# Mutating an antibody Fv against an archaeal output domain

The site on the target, an archaeal halobacterial output domain-containing protein, posed a problem of mixed chemistry. Hydrophobic side chains lay among acidic and basic ones, so a binder had to cover nonpolar surface without stranding nearby charges. All structures and binding outcomes here were computed rather than measured.

Target: MSQHQDNELEKTPGYTTETELVRRYDRPVKVSDAVTSTVTEAIDQWSELSTSPPLWEFVDADKLDGLFKTKANDDSTFRPSVEFNFQGCRVVVLYGPSIRVIIDRYP

Starting Fv: VH: QVQLQQPGAELVKPGASVRLSCKASGYDFEGNYVYWVRQRPGQGLQSIGGINHFLEIANFNERFKTKATLTVDKSSSIAYLQLNSLTSEDSAVYYCTRTLFEDVYMINDYWGQGTLVTVSA VL: DIQMTQTTSSLSASLGDRVTISCRASQDIRRRLNWYQQKPDGTVKLLIYYTSNLQSGVSSRFSGSGSGTDYSLTIKNLEQEDIATYFCQQSVNTVRTFGGGTKLEIK

In silico complex, binder last:
């Protein structure tokens, strides 16, 4: 007997651990602004990160925002994600009812 | 219905290149990564890497950085893995799989049937 | 790279048995561990994600547990359809390393 999992619901709240920083941003929000805010917090929390090289050398802000603009905001089944490296960290951006940004210090 | 369609087999000569295809259907191809995994005879699964075609950023396992090139054709929803300078060590089944996040957890929930690449003189 | 070890490469059991497959990570992976089933025909299917979450459509006879570096997959009431090779996968970074696999055979 299988246990139902509701993949349409965002369950994990924002949190910070020694190795992971997760933030949730209610829409409307510009995806590039959400990523900037989260990366800024990570730089403040973790001494191996800095503002140089800048975030936008690691990912194209217009492409991030373009994904947001080219998809329907109200499509509850649309769940894109993008993943890139920032100064040795994994950054994941999750699109959904809210925007989630994950920064993970694992190499 | 999510499907990842791969050709069944490719026969290639040592030193040549091959381009393997993975045609996606039944989901939003633009919003998700296609990820590639290799399995040599009698061995386990070995991650190659994945590409997000929207950002045009590829993430490779270090050992494949010079062996492999990842590309996509957005208009046809086909992901490609190109393997260069083939040797008999590259003979394997090559799988494509979809990467998505369940909540905040990364998973590979749908897999192609794999393409058997045979490198033979 | 994070190494994933499944020391048991082959396991033989009887129908109706309970079997446990072990997986060890070379470092703490914070429960970011998935289990996959590969049937003899090569078909691969996700069973469990984040150590213990059962994927939709997967039998409740499968369960997972673990923390830190040590993880396990348990199959109870073993059935003929469970003949397969089982792989663990760390999902903590983009390398996504798999274990070597454990082949399950029915006596």
């Amino acid at each position: 007997m299988s246990q139902h999992q509701d993949n349409e619901l965002e369950k994990t709240p924002g949190y910070t651990t020694e190795t992971e920083l997760v933030r949730r941003y209610d829409r409307p929000v510009k995806v590039s602004d959400a990523v900037t805010s989260t990366v800024t917090e990570a730089i403040d929390q973790w001494s191996e990160l800095s503002t140089s090289p800048p975030l936008w050398e690691f990912v194209d802000a217009d492409k991030l925002d373009g994904l947001f603009k080219t998809k329907a905001n109200d499509d509850s089944t649309f769940r894109p994600s993008v993943e890139f490296n920032f100064q040795g960290c994994r950054v994941v951006v999750l699109y959904g009812p809210s925007i989630r940004v994950i920064i993970d210090r694992y190499p | 219905q999510v499907q990842l369609q791969q050709p069944g087999a490719e026969l290639v000569k040592p030193g040549a290149s091959v381009r393997l295809s993975c045609k996606a259907s039944g989901y939003d191809f633009e919003g998700n990564y296609v990820y590639w995994v290799r399995q040599r005879p009698g061995q386990g699964l070995q991650s190659i890497g994945g590409i997000n075609h929207f950002l045009e950023i590829a993430n490779f396992n270090e050992r494949f950085k010079t062996k492999a090139t990842l590309t996509v054709d957005k208009s046809s929803s086909i992901a490609y893995l190109q393997l260069n300078s083939l040797t008999s060590e590259d003979s394997a089944v090559y799988y494509c799989t979809r990467t998505l996040f369940e909540d905040v957890y990364m998973i590979n929930d749908y897999w192609g049937q794999g393409t058997l690449v045979t490198v033979s003189a | 790279d994070i190494q994933m070890t499944q020391t048991t490469s082959s396991l033989s059991a009887s129908l109706g048995d309970r079997v446990t497959i072990s997986c060890r990570a070379s470092q703490d992976i914070r429960r970011r561990l998935n289990w996959y089933q590969q049937k003899p025909d090569g078909t691969v299917k996700l069973l469990i994600y984040y150590t213990s979450n059962l994927q939709s459509g997967v039998s409740s006879r499968f369960s997972g547990s673990g923390s830190g570096t040590d993880y396990s997959l348990t199959i109870k009431n073993l059935e003929q359809e469970d003949i397969a090779t089982y792989f663990c996968q760390q999902s903590v970074n983009t390398v996504r390393t798999f274990g070597g696999g454990t082949k399950l055979e029915i006596k």

Numbering is sequential along each chain. Binder residues are marked heavy-chain or light-chain, and unmarked residues belong to the target. Each step began from the running best, and only improvements were carried forward.

## Heavy-chain p.Leu55Thr

Heavy-chain Leu55, in CDR-H2, rested against Val59, Leu64 and Val82. Put simply, threonine made the binder stick less tightly in the prediction. It held no stable contact, the pose shifted, and heavy-chain Glu56 lost its salt bridge to Lys63. Threonine was probably too short and polar for this patch.

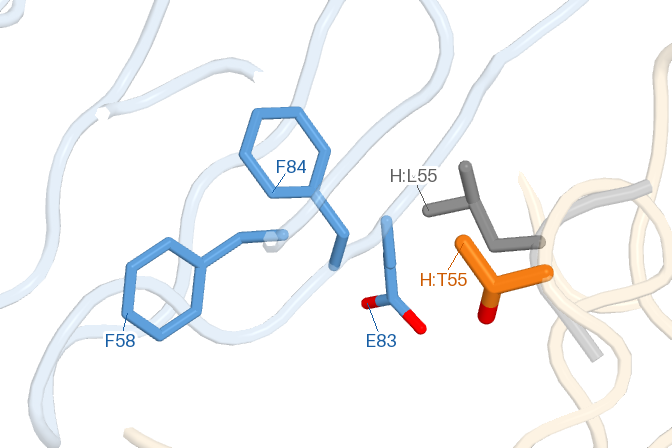
Heavy-chain p.Leu55Thr near Phe58, Glu83 and Phe84, with the old binder overlaid on the new pose (old side chain gray, new orange, target residues blue). Here and below, any dashes link polar atoms that lie close in one sampled model; a bond that most other predictions lack is treated as absent in the text.

## Heavy-chain p.Gly31Ser

Heavy-chain Gly31, in CDR-H1, shared a backbone hydrogen bond with Ser81. Relative to the running best, serine raised predicted affinity, and it was kept. The bond persisted and contact with Pro80 appeared, which may have outweighed light-chain contacts lost at Thr19 and Glu83.

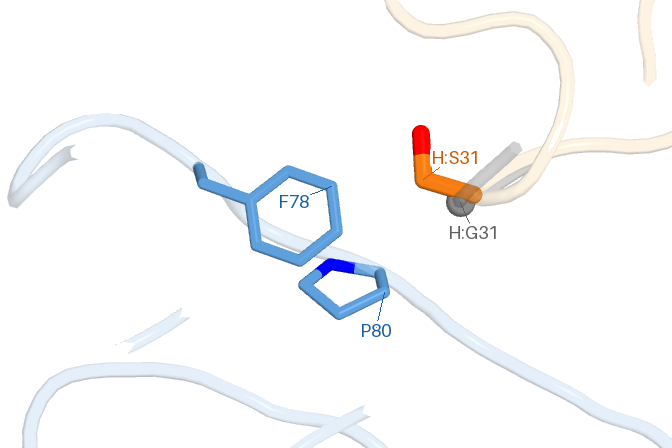
Heavy-chain p.Gly31Ser beside Phe78 and Pro80.

## Heavy-chain p.Asp103Arg

Heavy-chain Asp103, in CDR-H3, hydrogen-bonded to Thr12 and formed a salt bridge with Arg100. Arginine, it seemed, left computed affinity far lower. It paired with Glu10 instead, and light-chain bonds to Tyr15 and Glu20 disappeared. Reversing the charge beside Arg100 was the likely cause.

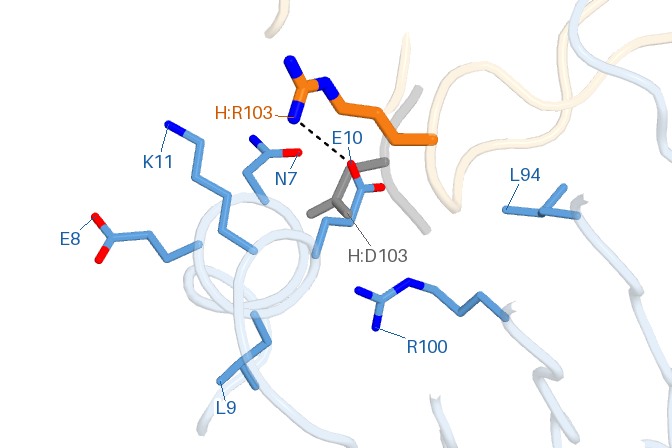
Heavy-chain p.Asp103Arg with Glu10, Lys11, Leu94 and Arg100.

## Light-chain p.Arg30His and p.Asn93Trp

Light-chain Arg30 (CDR-L1) formed salt bridges with Glu20 and Asp104 and touched Tyr106, while light-chain Asn93 (CDR-L3) hydrogen-bonded to the Pro107 backbone. The sequence containing both mutations was predicted to bind far more loosely. Histidine lay against Thr19 and Tyr106, and tryptophan against Pro107. Losing the arginine's salt bridges plausibly mattered, but neither mutation was tested alone.

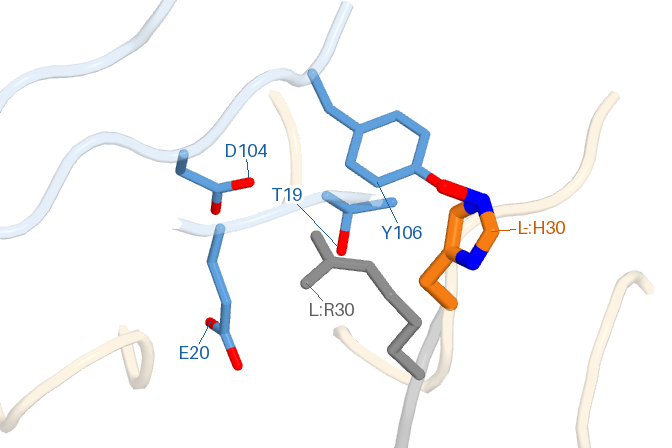
Light-chain p.Arg30His among Thr19, Glu20, Asp104 and Tyr106.

## Heavy-chain p.Ser31Asp

Heavy-chain Ser31 touched Pro80 and bonded to the Ser81 backbone. With aspartate, the binder was expected to bind less avidly. Both interactions survived and Phe78 was added, so the contacts did not explain the decline. Partly burying a charge may have been costly.

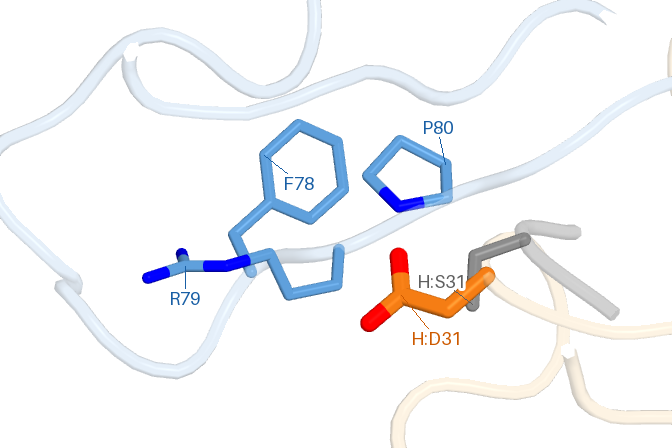
Heavy-chain p.Ser31Asp beside Phe78, Arg79 and Pro80.

## Light-chain p.Asn93Gln

Light-chain Asn93 hydrogen-bonded to the Pro107 backbone. If given glutamine, the binder was predicted to bind better, and this became the running best. Glutamine only grazed Arg90 and Tyr106, but light-chain Arg30 regained a hydrogen bond to Thr19, suggesting an indirect benefit.

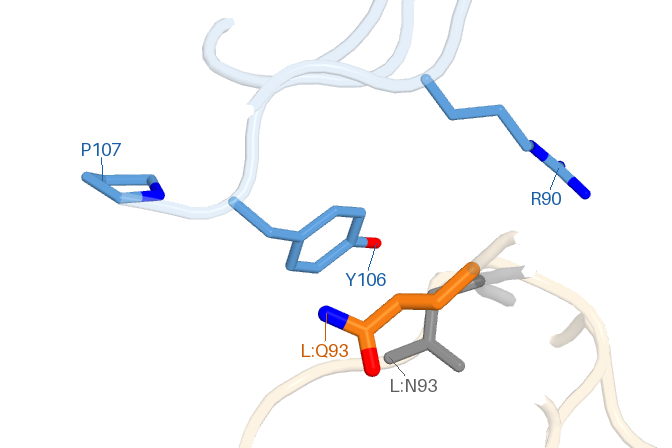
Light-chain p.Asn93Gln with Arg90, Tyr106 and Pro107.

## Heavy-chain p.Asp28Asn and light-chain p.Arg32Tyr

Heavy-chain Asp28 (CDR-H1) paired with Lys71 and touched Phe78, while light-chain Arg32 (CDR-L1) paired with Glu20 and hydrogen-bonded to Tyr15. In short, the two mutations weakened modelled binding. Asparagine retained only Phe78, and tyrosine hydrogen-bonded to Glu20. Each neutral replacement gave up a salt bridge, and either loss could have been responsible.

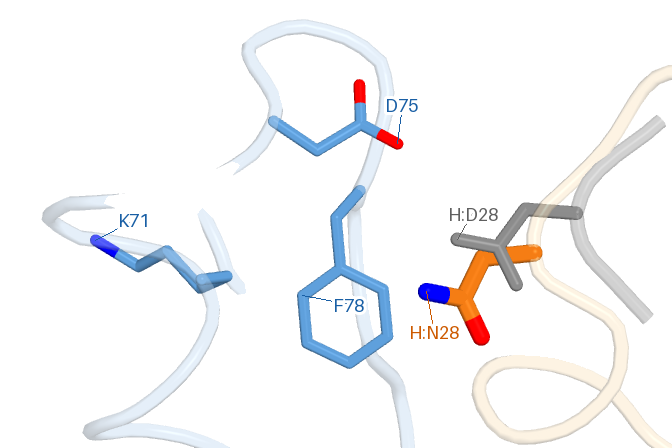
Heavy-chain p.Asp28Asn near Lys71, Asp75 and Phe78.

## Heavy-chain p.Leu55Gly and light-chain p.Arg32Thr

Heavy-chain Leu55 contacted Val59, Leu64, Val82 and Phe84, while light-chain Arg32 engaged Tyr15 and Glu20. Relative to the running best, the pair greatly lowered predicted affinity. The binder could not be placed reliably, so its new contacts were unknown. Removing hydrophobic contact and a salt bridge together may have undermined the interface.

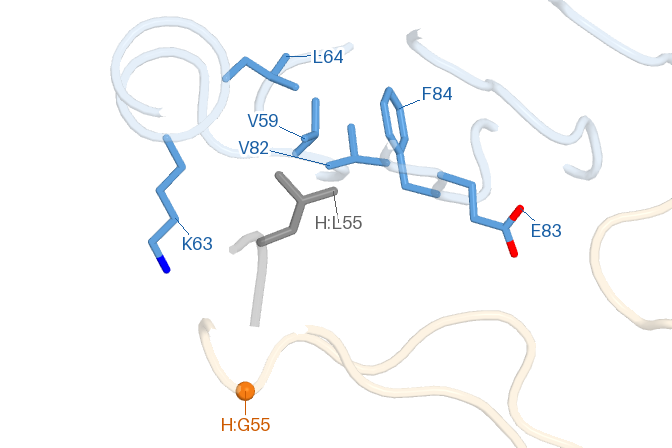
Heavy-chain p.Leu55Gly, superimposed on the earlier pose, near Val59, Leu64, Val82 and Phe84.

## Heavy-chain p.Tyr33Gln and light-chain p.Thr94Leu

Heavy-chain Tyr33 (CDR-H1) touched and hydrogen-bonded to Glu83. Light-chain Thr94 (CDR-L3) touched Glu83 and Arg90 and bonded to Asn85. Together, the mutations appeared to leave computed affinity higher, and both were kept. Glutamine preserved the tyrosine's interactions, while leucine spread across Glu83, Phe84, Asn85 and Arg90. Broader coverage of these strands probably helped, although this step could not apportion credit.

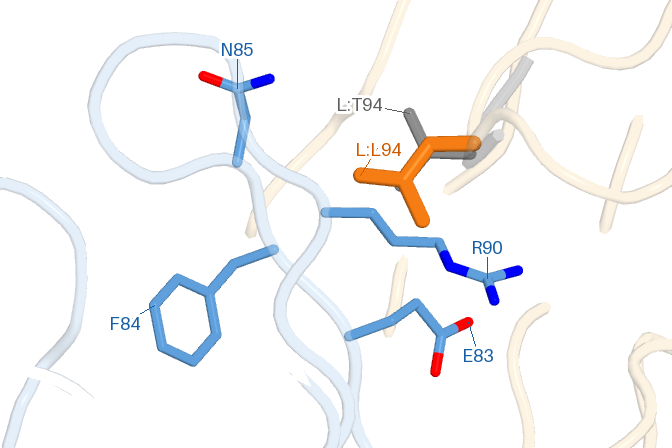
Light-chain p.Thr94Leu with Glu83, Phe84, Asn85 and Arg90.

## Light-chain p.Gln93Thr

Light-chain Gln93 brushed Arg90 and Pro107. The sequence containing threonine bound with about the same predicted tightness, so glutamine stayed. Threonine settled against Tyr106 and light-chain Arg96 paired with Glu83, but these additions brought no evident benefit.

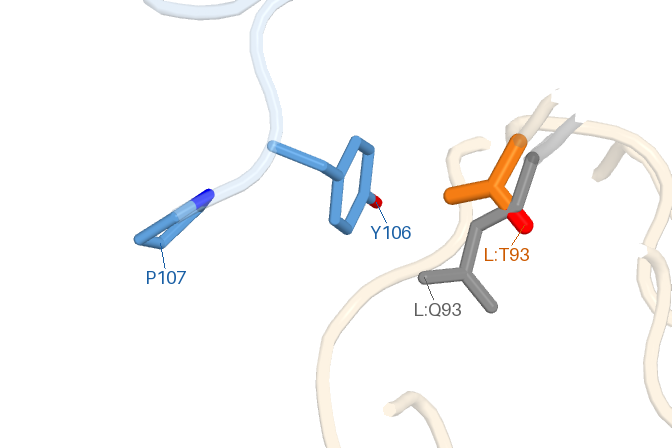
Light-chain p.Gln93Thr beside Tyr106 and Pro107.

## Heavy-chain p.Phe54Thr

Heavy-chain Phe54, in CDR-H2, lay along Lys63, Gly66 and Leu67. With threonine, the binder was expected to bind much as before, and phenylalanine was retained. Threonine reached only Leu67, suggesting that this design did not need the ring.

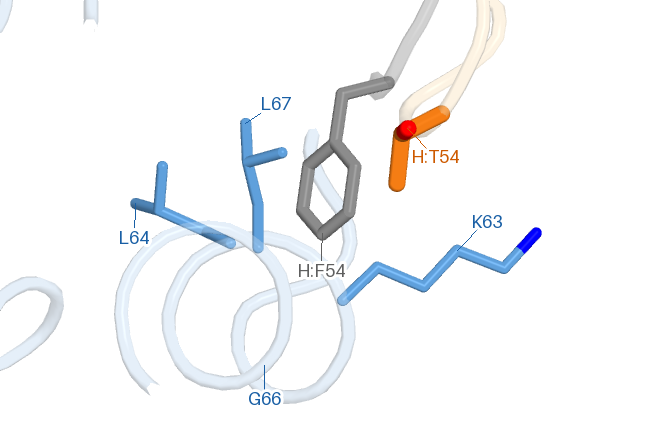
Heavy-chain p.Phe54Thr with Lys63, Leu64, Gly66 and Leu67.

## Heavy-chain p.Asn52Arg

Heavy-chain Asn52, in CDR-H2, bonded to the Ser81 backbone and touched Val82. When arginine was substituted, the binder was predicted to bind better, and the mutation was adopted. Arginine kept the hydrogen bond but formed no salt bridge. Heavy-chain Asn32 and heavy-chain Leu100 now reached Arg79, while heavy-chain Leu55 traded Val59 and Leu64 for Leu67. The gain may have come from this resettling of the loops.

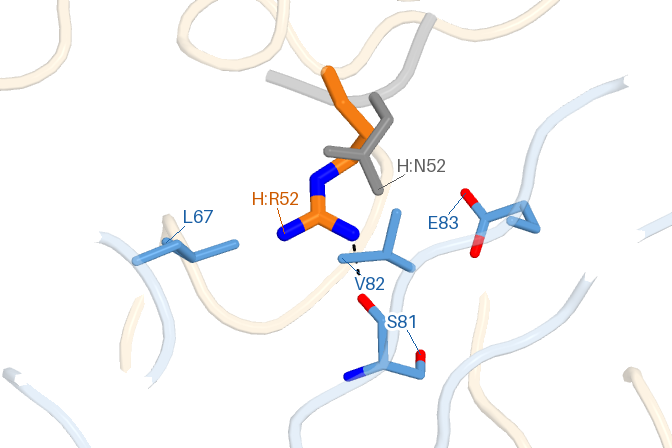
Heavy-chain p.Asn52Arg near Leu67, Ser81, Val82 and Glu83.

## Heavy-chain p.Phe101Ala

Heavy-chain Phe101, in CDR-H3, covered the strand residues Ser81, Glu83, Val92 and Leu94. Put simply, alanine made the modelled binder stick far less tightly. It scarcely reached those residues, and heavy-chain Gln33 lost its hydrogen bond to Glu83. A methyl group presumably could not bury the surface that the ring had covered.

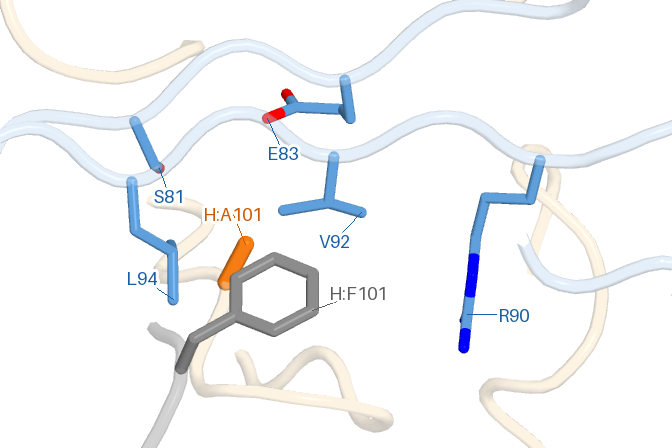
Heavy-chain p.Phe101Ala with Ser81, Glu83, Val92 and Leu94.

## Heavy-chain p.Val104Tyr

Heavy-chain Val104, in CDR-H3, touched Ile102. Relative to the running best, tyrosine neither raised nor lowered predicted affinity appreciably, so valine remained. Tyrosine additionally reached Tyr15, Val22, Leu94 and Arg100. The cost of accommodating it perhaps offset the wider contact.

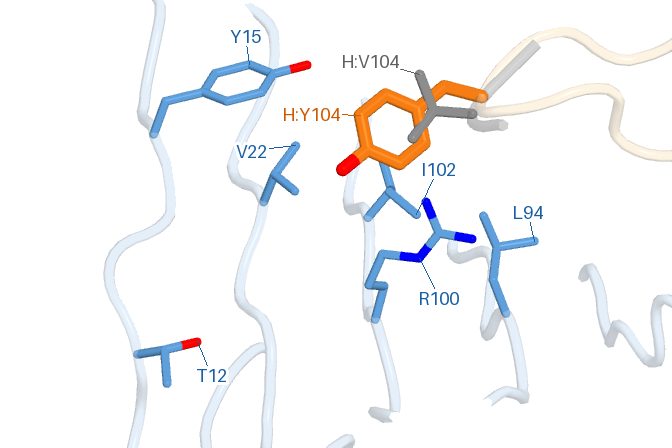
Heavy-chain p.Val104Tyr among Tyr15, Val22, Leu94, Arg100 and Ile102.

## Light-chain p.Leu94Thr

Light-chain Leu94 lay across Glu83, Phe84, Asn85 and Arg90. Reverting to threonine, it seemed, left computed affinity lower. Threonine only skimmed Glu83, Arg90 and Pro107. Because heavy-chain Gln33 was still present, this step isolated a contribution from leucine, probably through fuller packing.

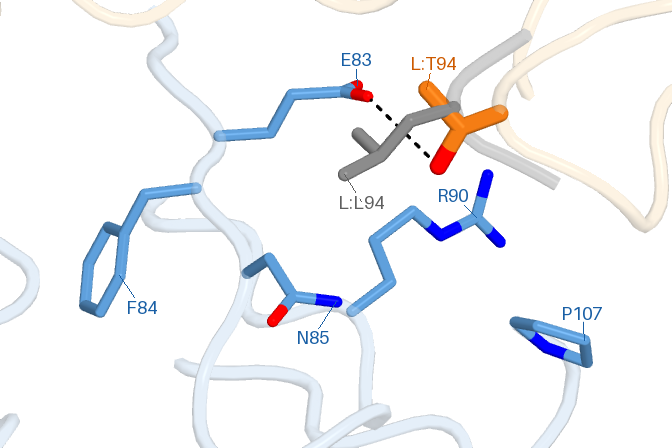
Light-chain p.Leu94Thr near Glu83, Phe84, Asn85 and Arg90.

## Heavy-chain p.Phe54His

Heavy-chain Phe54 now leaned on the helical residues Lys63 and Leu67. The sequence containing histidine was predicted to bind far more loosely. Histidine found no lasting contact, the pose moved, and neighbouring binder residues lost Leu67 and Phe84. The polar ring perhaps suited Leu67 less than threonine's methyl group had, although threonine was tested before heavy-chain Arg52 was introduced.

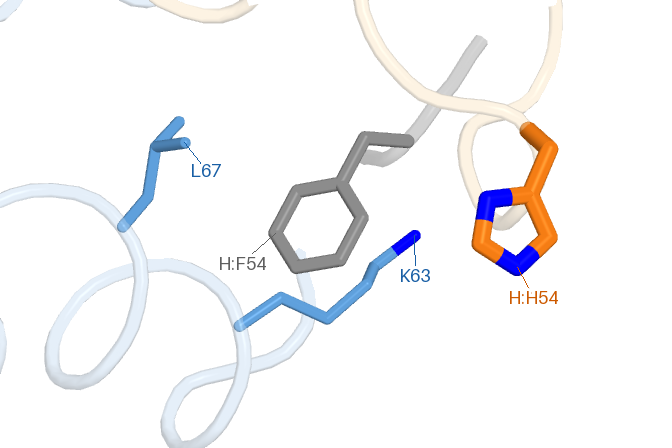
Heavy-chain p.Phe54His beside Lys63 and Leu67.

## Light-chain p.Gln93Ile

Light-chain Gln93 rested on Pro107. With isoleucine, the binder was expected to bind less avidly. Isoleucine contacted Tyr106, as the tolerated threonine had, so the contacts did not explain the difference.

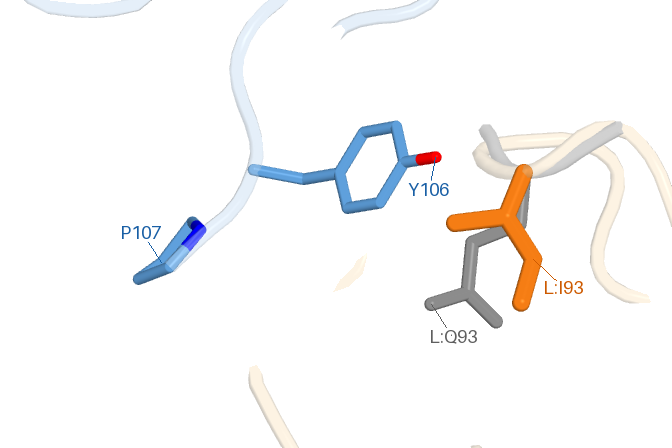
Light-chain p.Gln93Ile beside Tyr106 and Pro107.

## The resulting design

The best design carried heavy-chain p.Gly31Ser, p.Tyr33Gln and p.Asn52Arg with light-chain p.Asn93Gln and p.Thr94Leu. It was predicted to bind far better than the starting Fv, through a confidently modelled interface.

Final Fv: VH: QVQLQQPGAELVKPGASVRLSCKASGYDFESNQVYWVRQRPGQGLQSIGGIRHFLEIANFNERFKTKATLTVDKSSSIAYLQLNSLTSEDSAVYYCTRTLFEDVYMINDYWGQGTLVTVSA VL: DIQMTQTTSSLSASLGDRVTISCRASQDIRRRLNWYQQKPDGTVKLLIYYTSNLQSGVSSRFSGSGSGTDYSLTIKNLEQEDIATYFCQQSVQLVRTFGGGTKLEIK

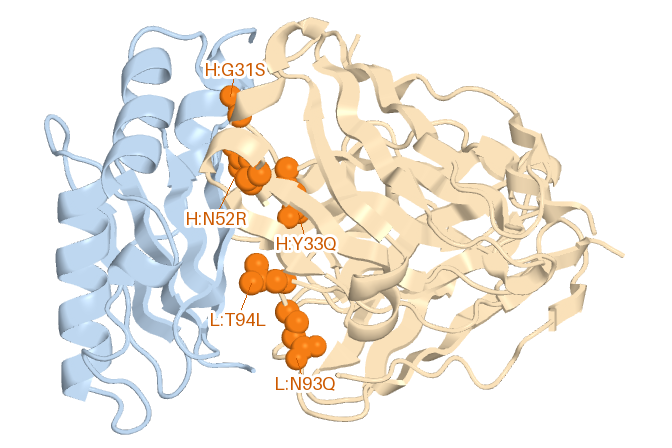
The final complex, with the target pale blue, the binder pale orange and the mutated side chains as orange spheres.

The predictions favored hydrophobic bulk over the target's strands and adjoining helix, supplied by heavy-chain Phe101, heavy-chain Leu55 and light-chain Leu94. Heavy-chain position 54 accepted phenylalanine or threonine, both of which reached Leu67. Serine was preferred at heavy-chain 31, arginine at heavy-chain 52, and glutamine or threonine at light-chain 93.

They also favored complementary charges, most clearly heavy-chain Asp103 opposite Arg100. Paired mutations gave less direct support for heavy-chain Asp28 facing Lys71, and for the light-chain arginines at 30 and 32 facing the acidic patch of Glu20 and Asp104.

The changes to avoid were shrinking the three hydrophobic anchors, reversing or removing those charges, and placing aspartate at heavy-chain 31, histidine at heavy-chain 54 or isoleucine at light-chain 93. Additional contact alone did not reliably improve predicted binding.